# A nanobody loop against a YdhG-like domain

A glutamate projects from a helix of the target, a YdhG-like domain-containing protein from the Terrabacteria group, and offers a binder both a charged tip and a short carbon stem. The starting nanobody reaches this site through its CDR3 loop. Every structure here is a model, and every gain, loss or tie is a computed estimate rather than a measurement.

Target: MFRYNADATAYIESRVSPQREICQALRELILGNFQHMVEEYKWRYPAYYYQRRRICLIGGFKHHANIELFYGAHLKDSKGQIAGLGKHTRHIKFTSLKEIDAPYLVDLVQQSITLSQTNPRR

Starting nanobody: QVQLVESGGGLVQAGDSLRLSCAASGRTSSLKAMAWFRQAPGKEREFVAAISLSSGYTYYADSVRGRFTISKDNAKNTVNLRMNSLKSEDTAIYYCAAKNFRSRRYFPFENMYLYWGQGTQVTVSS

Computed backbone of the complex, before any changes:
Amino acid sequence: MFRYNADATAYIESRVSPQREICQALRELILGNFQHMVEEYKWRYPAYYYQRRRICLIGGFKHHANIELFYGAHLKDSKGQIAGLGKHTRHIKFTSLKEIDAPYLVDLVQQSITLSQTNPRR
Amino acid sequence: QVQLVESGGGLVQAGDSLRLSCAASGRTSSLKAMAWFRQAPGKEREFVAAISLSSGYTYYADSVRGRFTISKDNAKNTVNLRMNSLKSEDTAIYYCAAKNFRSRRYFPFENMYLYWGQGTQVTVSS
């Protein structure tokens, strides 16, 4: 069993469909595949920390949902889906559950955890 | 890491029954649900059935409801698919899949499954 943060739950439940369902799927993927991942509510979004290091956050918007990857610019991106112009933080956008790719996202989060342990920028 | 191995496929006649098994090995304690998908030649892979490993809750695609039964054997780390009243349209490669979270909402979505078997062929002749 993984623990949900109450404020993150309220945030996700307040999104419109399909962003609500996408955010809930992303949350479950992150928490289900990383036993020691901690869900917080930071910067008005669900945010995910591994050993007190920030890894990613998720958000639901008018036309899409995002996973924001704090190490995004530094990841090996096998499918080329990471977007944005940030020096470090990048994102992947989702408009449906079908666009979620569990093996791909789990690999990116694992790489982020590894980088956070060897290069703790934040 | 989890490995999934399917068995029990083969050639049968329409109206026959067949039982598929999926054996899970490796770090299986993290698994929360298992499912069967199938892919006929020239078609997209489609959901067949899923089961929650903790509660035993089952969910079926409409095309197989009432004919197929998914079940689990926790002592053997296996999931079975009993297929009754087989039709030619059931001809496909059947894949076992597993995921690390239990939400039933995501049972039909192949993209939410982390682990996959190699598949087993089921051929139903007229």
């Amino acid at each position: 069993m993984f623990r949900y943060n109450a404020d993150a739950t309220a945030y996700i439940e307040s999104r419109v469909s399909p962003q609500r369902e996408i955010c809930q799927a992303l949350r479950e993927l992150i928490l289900g595949n990383f036993q020691h991942m901690v869900e917080e509510y930071k910067w008005r979004y669900p945010a995910y920390y591994y050993q007190r290091r920030r890894i990613c956050l998720i958000g639901g918007f008018k036309h899409h949902a995002n996973i924001e990857l704090f190490y995004g610019a530094h990841l090996k991106d096998s499918k080329g889906q990471i977007a944005g112009l940030g020096k470090h933080t990048r994102h992947i956008k989702f408009t449906s559950l079908k666009e979620i790719d569990a093996p791909y996202l789990v690999d990116l989060v694992q790489q982020s955890i590894t980088l956070s342990q060897t290069n703790p920028r934040r | 890491q989890v490995q999934l191995v399917e068995s029990g496929g083969g050639l049968v006649q329409a109206g026959d029954s067949l039982r598929l098994s999926c054996a899970a090995s490796g770090r299986t304690s993290s698994l929360k649900a298992m499912a069967w998908f199938r892919q006929a030649p020239g078609k997209e892979r489609e959901f067949v059935a899923a089961i929650s490993l903790s509660s035993g809750y089952t969910y079926y695609a409409d095309s197989v409801r009432g004919r197929f039964t998914i079940s689990k054997d926790n002592a053997k780390n296996t999931v079975n698919l009993r297929m009754n009243s087989l039709k030619s349209e059931d001809t496909a490669i059947y894949y076992c899949a597993a995921k690390n979270f239990r939400s039933r909402r995501y049972f039909p979505f192949e993209n939410m499954y982390l682990y996959w078997g190699q598949g087993t062929q089921v051929t139903v002749s007229s």

Numbering runs sequentially along each chain, without an antibody scheme. The glutamate is target E28, and a nearby target stretch from L97 to V106 forms the other side of the site. Each mutant is made from the best design so far, called the baseline, and compared with it.

## The contact with target E28

Binder S103, in CDR3, forms a hydrogen bond with target E28. Consider S103G, which is predicted to worsen binding. Glycine keeps no steady contact, and the rest of the loop shifts: binder F109 and M112 gain target K98 and L97, but binder N111 lets go of target I100 and M112 leaves target A25. Glycine's extra backbone freedom may unsettle the loop.

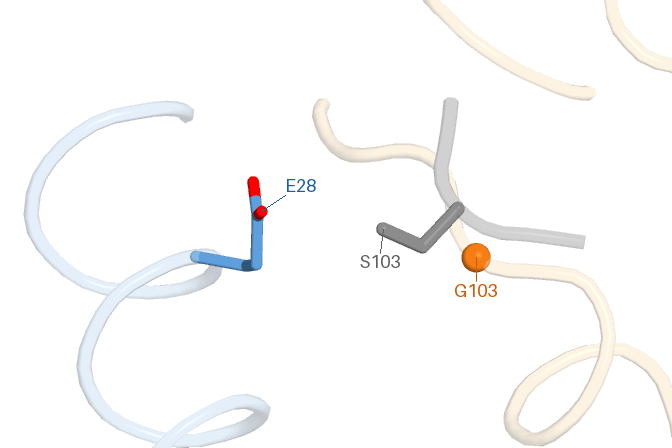
S103G beside target E28, with the old side chain in gray, the new residue in orange and the target in blue. Each close-up shows one of several predicted models, with close polar atoms joined by dashes; the description keeps to bonds found in a majority of the models.

S103A removes only the hydroxyl that bonds to target E28. The mutant is modelled as about as good a binder as the baseline. Alanine just grazes E28, while binder M112 picks up target L29. Taken with glycine, this suggests that having a small side chain matters more than the hydrogen bond. The baseline keeps serine.

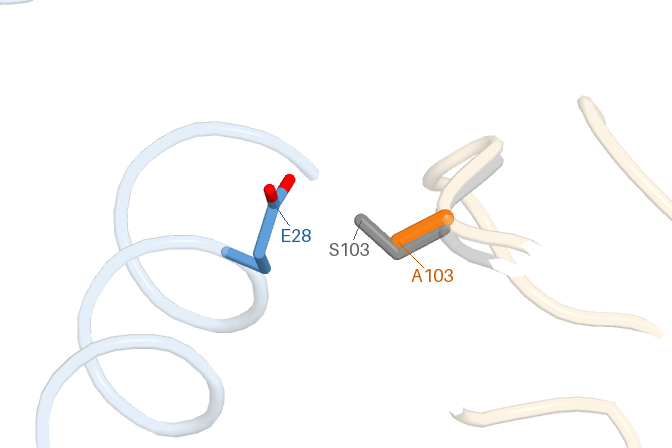
S103A and target E28.

## The hydrophobic patch and its acidic rim

M112L changes a CDR3 methionine that lies against target A25 and I100. It is expected to improve binding and becomes the new baseline. Leucine keeps I100 but gives up A25, and binder Y106 now meets target Q24. A shorter, branched side chain may supply the same greasy surface with less flexibility to lose on binding.

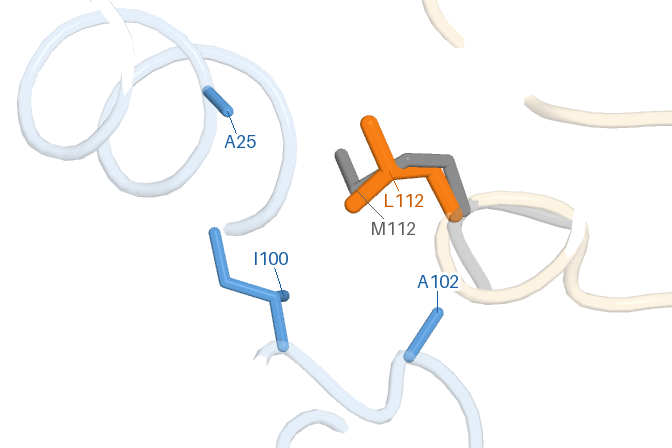
M112L with target A25, I100 and A102.

F109H replaces the CDR3 ring that rests on target L97. Judged against the baseline, the mutant's predicted hold is neither firmer nor looser, so F109 stays. Histidine still covers L97, and binder F101 gains target F2. A flat ring seems to serve here even when it is more polar.

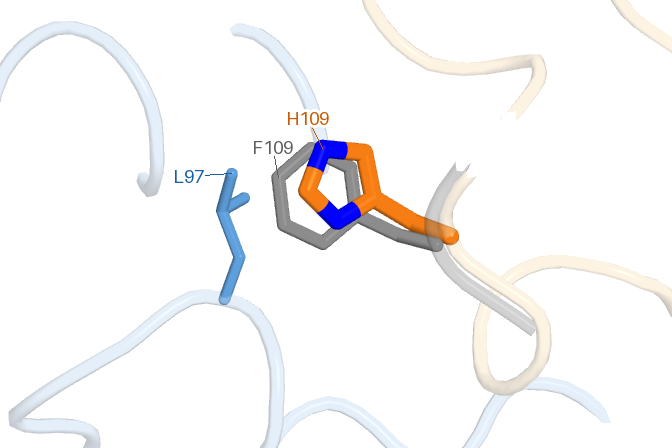
F109H and target L97.

In the baseline, binder R105 of CDR3 forms a salt bridge with target E21. Consider R105A, which tends to worsen binding in the model. Alanine has no lasting contact with the target, and a new contact between binder F101 and target F2 does not compensate. The lost charge pair is the likely cost.

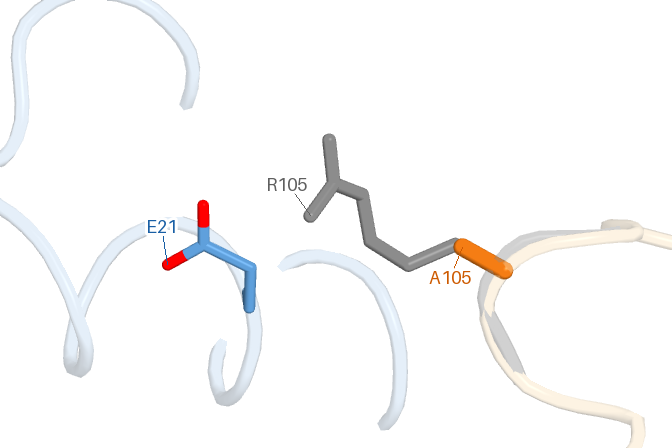
R105A and target E21.

## The helix end at target N33

N100Y alters a CDR3 asparagine that sits against target G32 and N33 and hydrogen-bonds to N33. The mutant is predicted to be a far worse binder than the baseline.

Tyrosine touches both residues but loses the hydrogen bond. Although binder R102 gains target F2, binder S103 loses its bond to target E28, and binder Y106 its bond to the backbone of target A25. The bulky ring probably pushes the loop out of register with the helix.

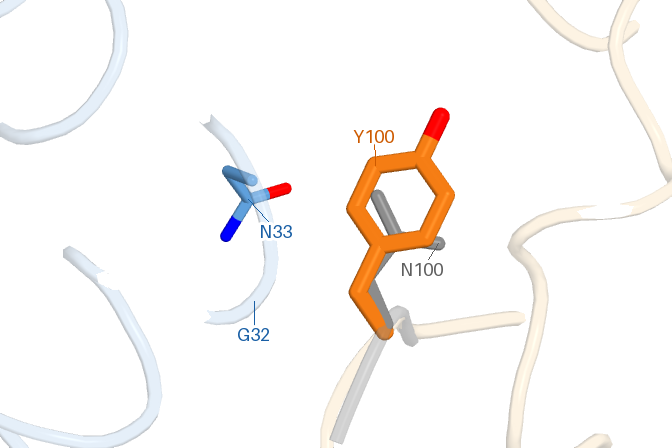
N100Y with target G32 and N33.

## From target E21 across to the L97 stretch

F109M exchanges the ring on target L97 for a flexible chain. It is expected to weaken binding. Methionine reaches both L97 and target K98, yet binder S103 loses its hydrogen bond to target E28 and binder Y106 leaves target Q24. The ring may brace the loop in a way that methionine cannot.

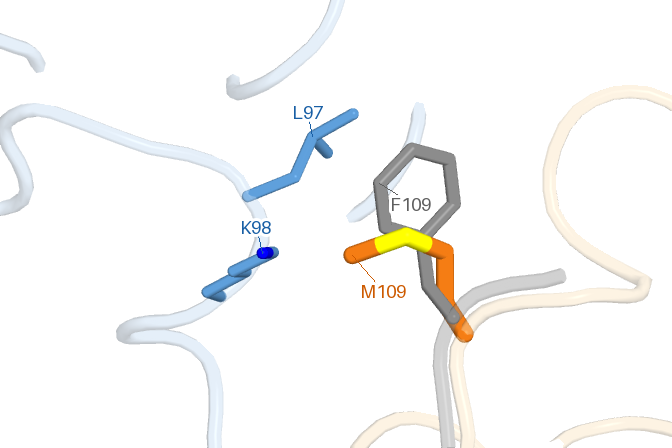
F109M with target L97 and K98.

R105H returns to the arginine paired with target E21. Against the baseline, this mutant's computed hold is looser. Like alanine, histidine makes no steady contact. It is shorter than arginine and mostly uncharged at neutral pH, so both results point to a need for reach and positive charge.

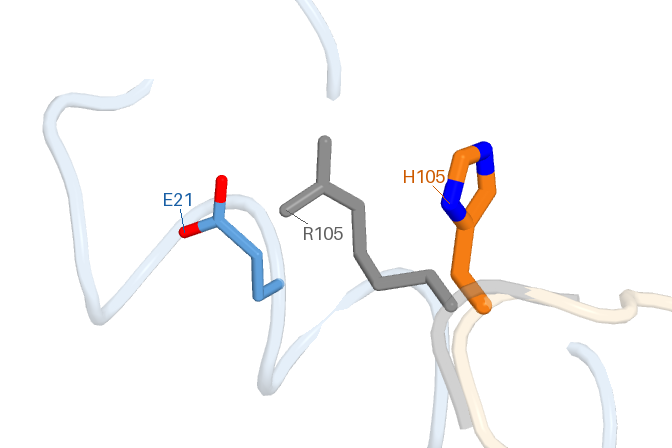
R105H and target E21.

Binder Y113, in CDR3, only brushes target A102 and P103. Consider Y113F, which removes its hydroxyl and is predicted to worsen binding. Phenylalanine retains a faint contact with P103, and binder S103 loses its hydrogen bond to target E28. These contacts do not readily explain the loss, especially as S103A does without that bond.

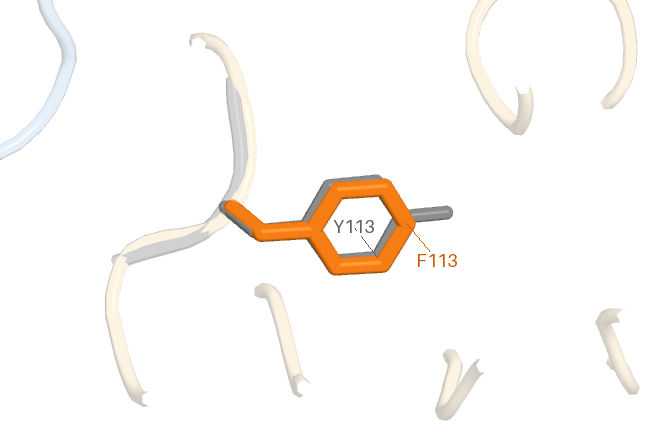
Y113F, with no target residue near enough to be drawn.

N111I changes a CDR3 residue that nestles against target K98 and I100 and shares a backbone-to-backbone hydrogen bond with target A102. The mutant is computed to be a far worse binder than the baseline. The model cannot place it on the target with confidence, so its contacts are unknown. Isoleucine branches close to the backbone and lacks a polar amide, and either feature could disrupt this close approach between the chains.

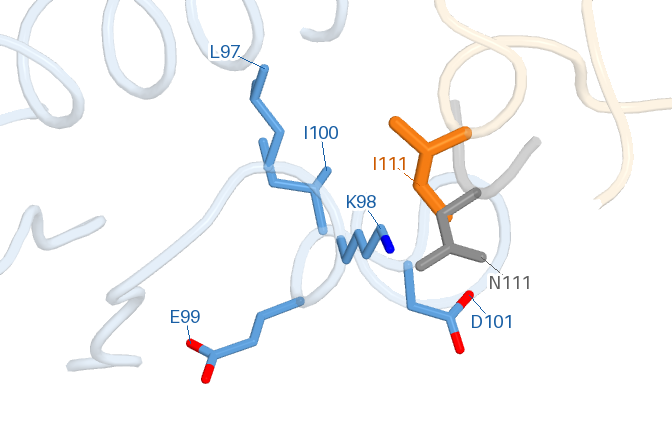
N111I beside target L97, K98, E99, I100 and D101.

F109I puts a branched aliphatic side chain in place of the ring on target L97. It is expected to weaken binding greatly. Isoleucine still touches L97, but binder N111 loses target K98. Since histidine is tolerated while methionine and isoleucine are not, ring shape appears to count for more than hydrophobicity.

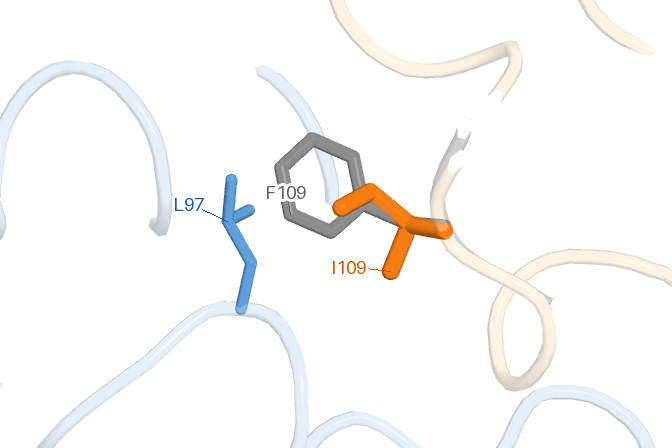
F109I and target L97.

## Between the helix and the target's N-terminus

F101M replaces a CDR3 ring lying on target E28 and L29. The mutant's predicted hold is firmer than the baseline's, and the mutation is carried forward alongside M112L.

Methionine keeps both contacts and adds target A25, while the backbones of binder R102 and S103 now hydrogen-bond to E28. A slimmer, pliable side chain probably lets the loop settle closer to the helix. Methionine thus fares differently at binder positions 101 and 109, a reminder that the surroundings determine what a substitution is worth.

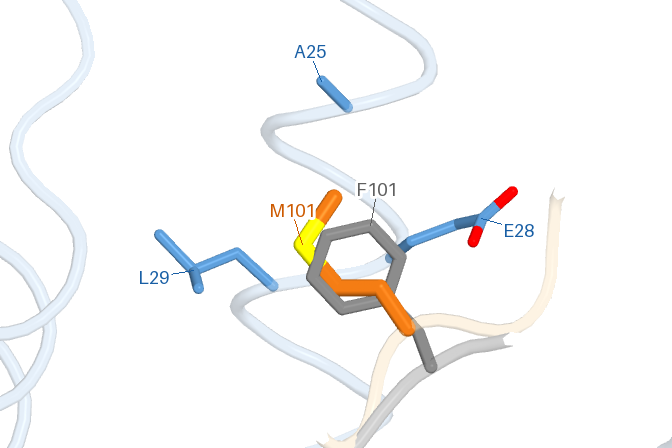
F101M with target A25, E28 and L29.

Binder R102, next along CDR3, touches target M1 and bonds to target E28 through its backbone. Consider R102P, which is modelled to improve binding and joins the baseline. Proline has no backbone NH to donate, and it trades the old contacts for close packing against target F2 and E28. Its rigid ring may also hold the loop in its bound shape, outweighing the lost hydrogen bond.

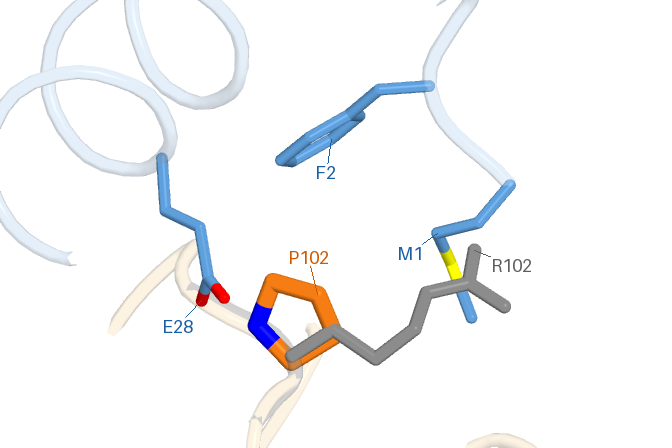
R102P with target M1, F2 and E28.

K32W moves to CDR1, where the binder's lysine makes only glancing contact with target M1 and F2. The mutant is predicted to bind less well than the baseline. Tryptophan does settle against F2, but binder F109 loses target K98. The large ring may tilt the nanobody, though the contacts leave the cause uncertain.

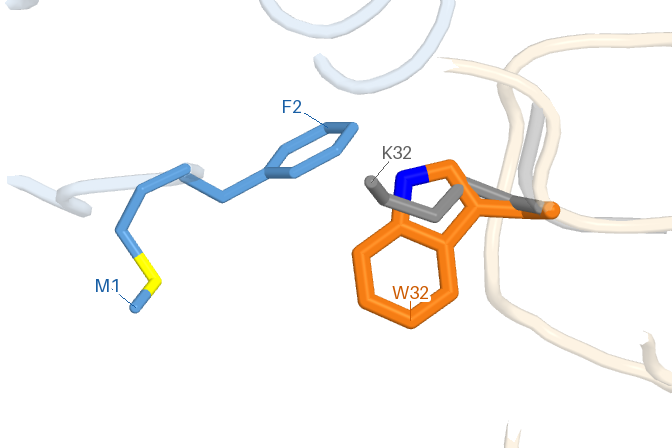
K32W with target M1 and F2.

N100P revisits the asparagine that touches target G32 and hydrogen-bonds to target N33. It is expected to weaken binding, so the baseline stands. Proline stays against both residues without the hydrogen bond. Tyrosine loses that bond too, which suggests that it matters and that filling the space is not enough.

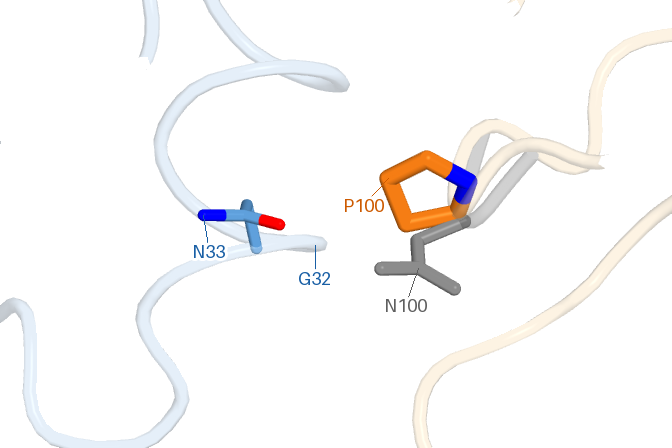
N100P with target G32 and N33.

## What the target wants

The best design overall is F101M/R102P/M112L. It is predicted to bind far better than the starting nanobody, and its interface is modelled with confidence.

Final nanobody: QVQLVESGGGLVQAGDSLRLSCAASGRTSSLKAMAWFRQAPGKEREFVAAISLSSGYTYYADSVRGRFTISKDNAKNTVNLRMNSLKSEDTAIYYCAAKNMPSRRYFPFENLYLYWGQGTQVTVSS

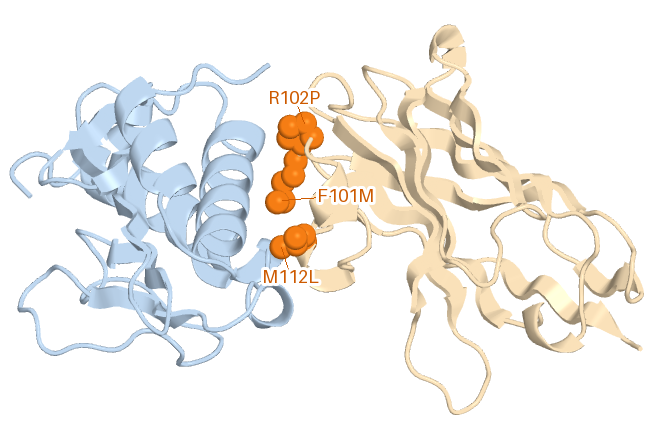
The final complex, with the target in pale blue, the binder in pale orange and the side chains that differ from the start as orange spheres.

The predictions favor a CDR3 that fits closely around target E28. That means a flexible hydrophobic residue at binder position 101, reaching target A25 and L29, then proline at 102 against target F2, and serine or alanine at 103. On either side, they favor binder N100 for its hydrogen bond to target N33, and a long, positive side chain at binder 105 near target E21, although the final model shows that pair in contact without a salt bridge.

Across the site, the models prefer a flat ring at binder 109 over target L97, leucine at binder 112 against target I100, and tyrosine at binder 113. They also favor keeping binder N111, which in the final design hydrogen-bonds to the backbone of target L97, I100 and A102. Binder Y106 lies along the helix and binder L114 covers target P103 and V106, but neither is varied, so their preferences remain untested.

The predicted losses are largest with tyrosine at binder 100 and isoleucine at binder 109 or 111. The models also disfavor proline at 100, glycine at 103, short neutral residues at 105, methionine at 109, phenylalanine at 113 and tryptophan at 32 in CDR1.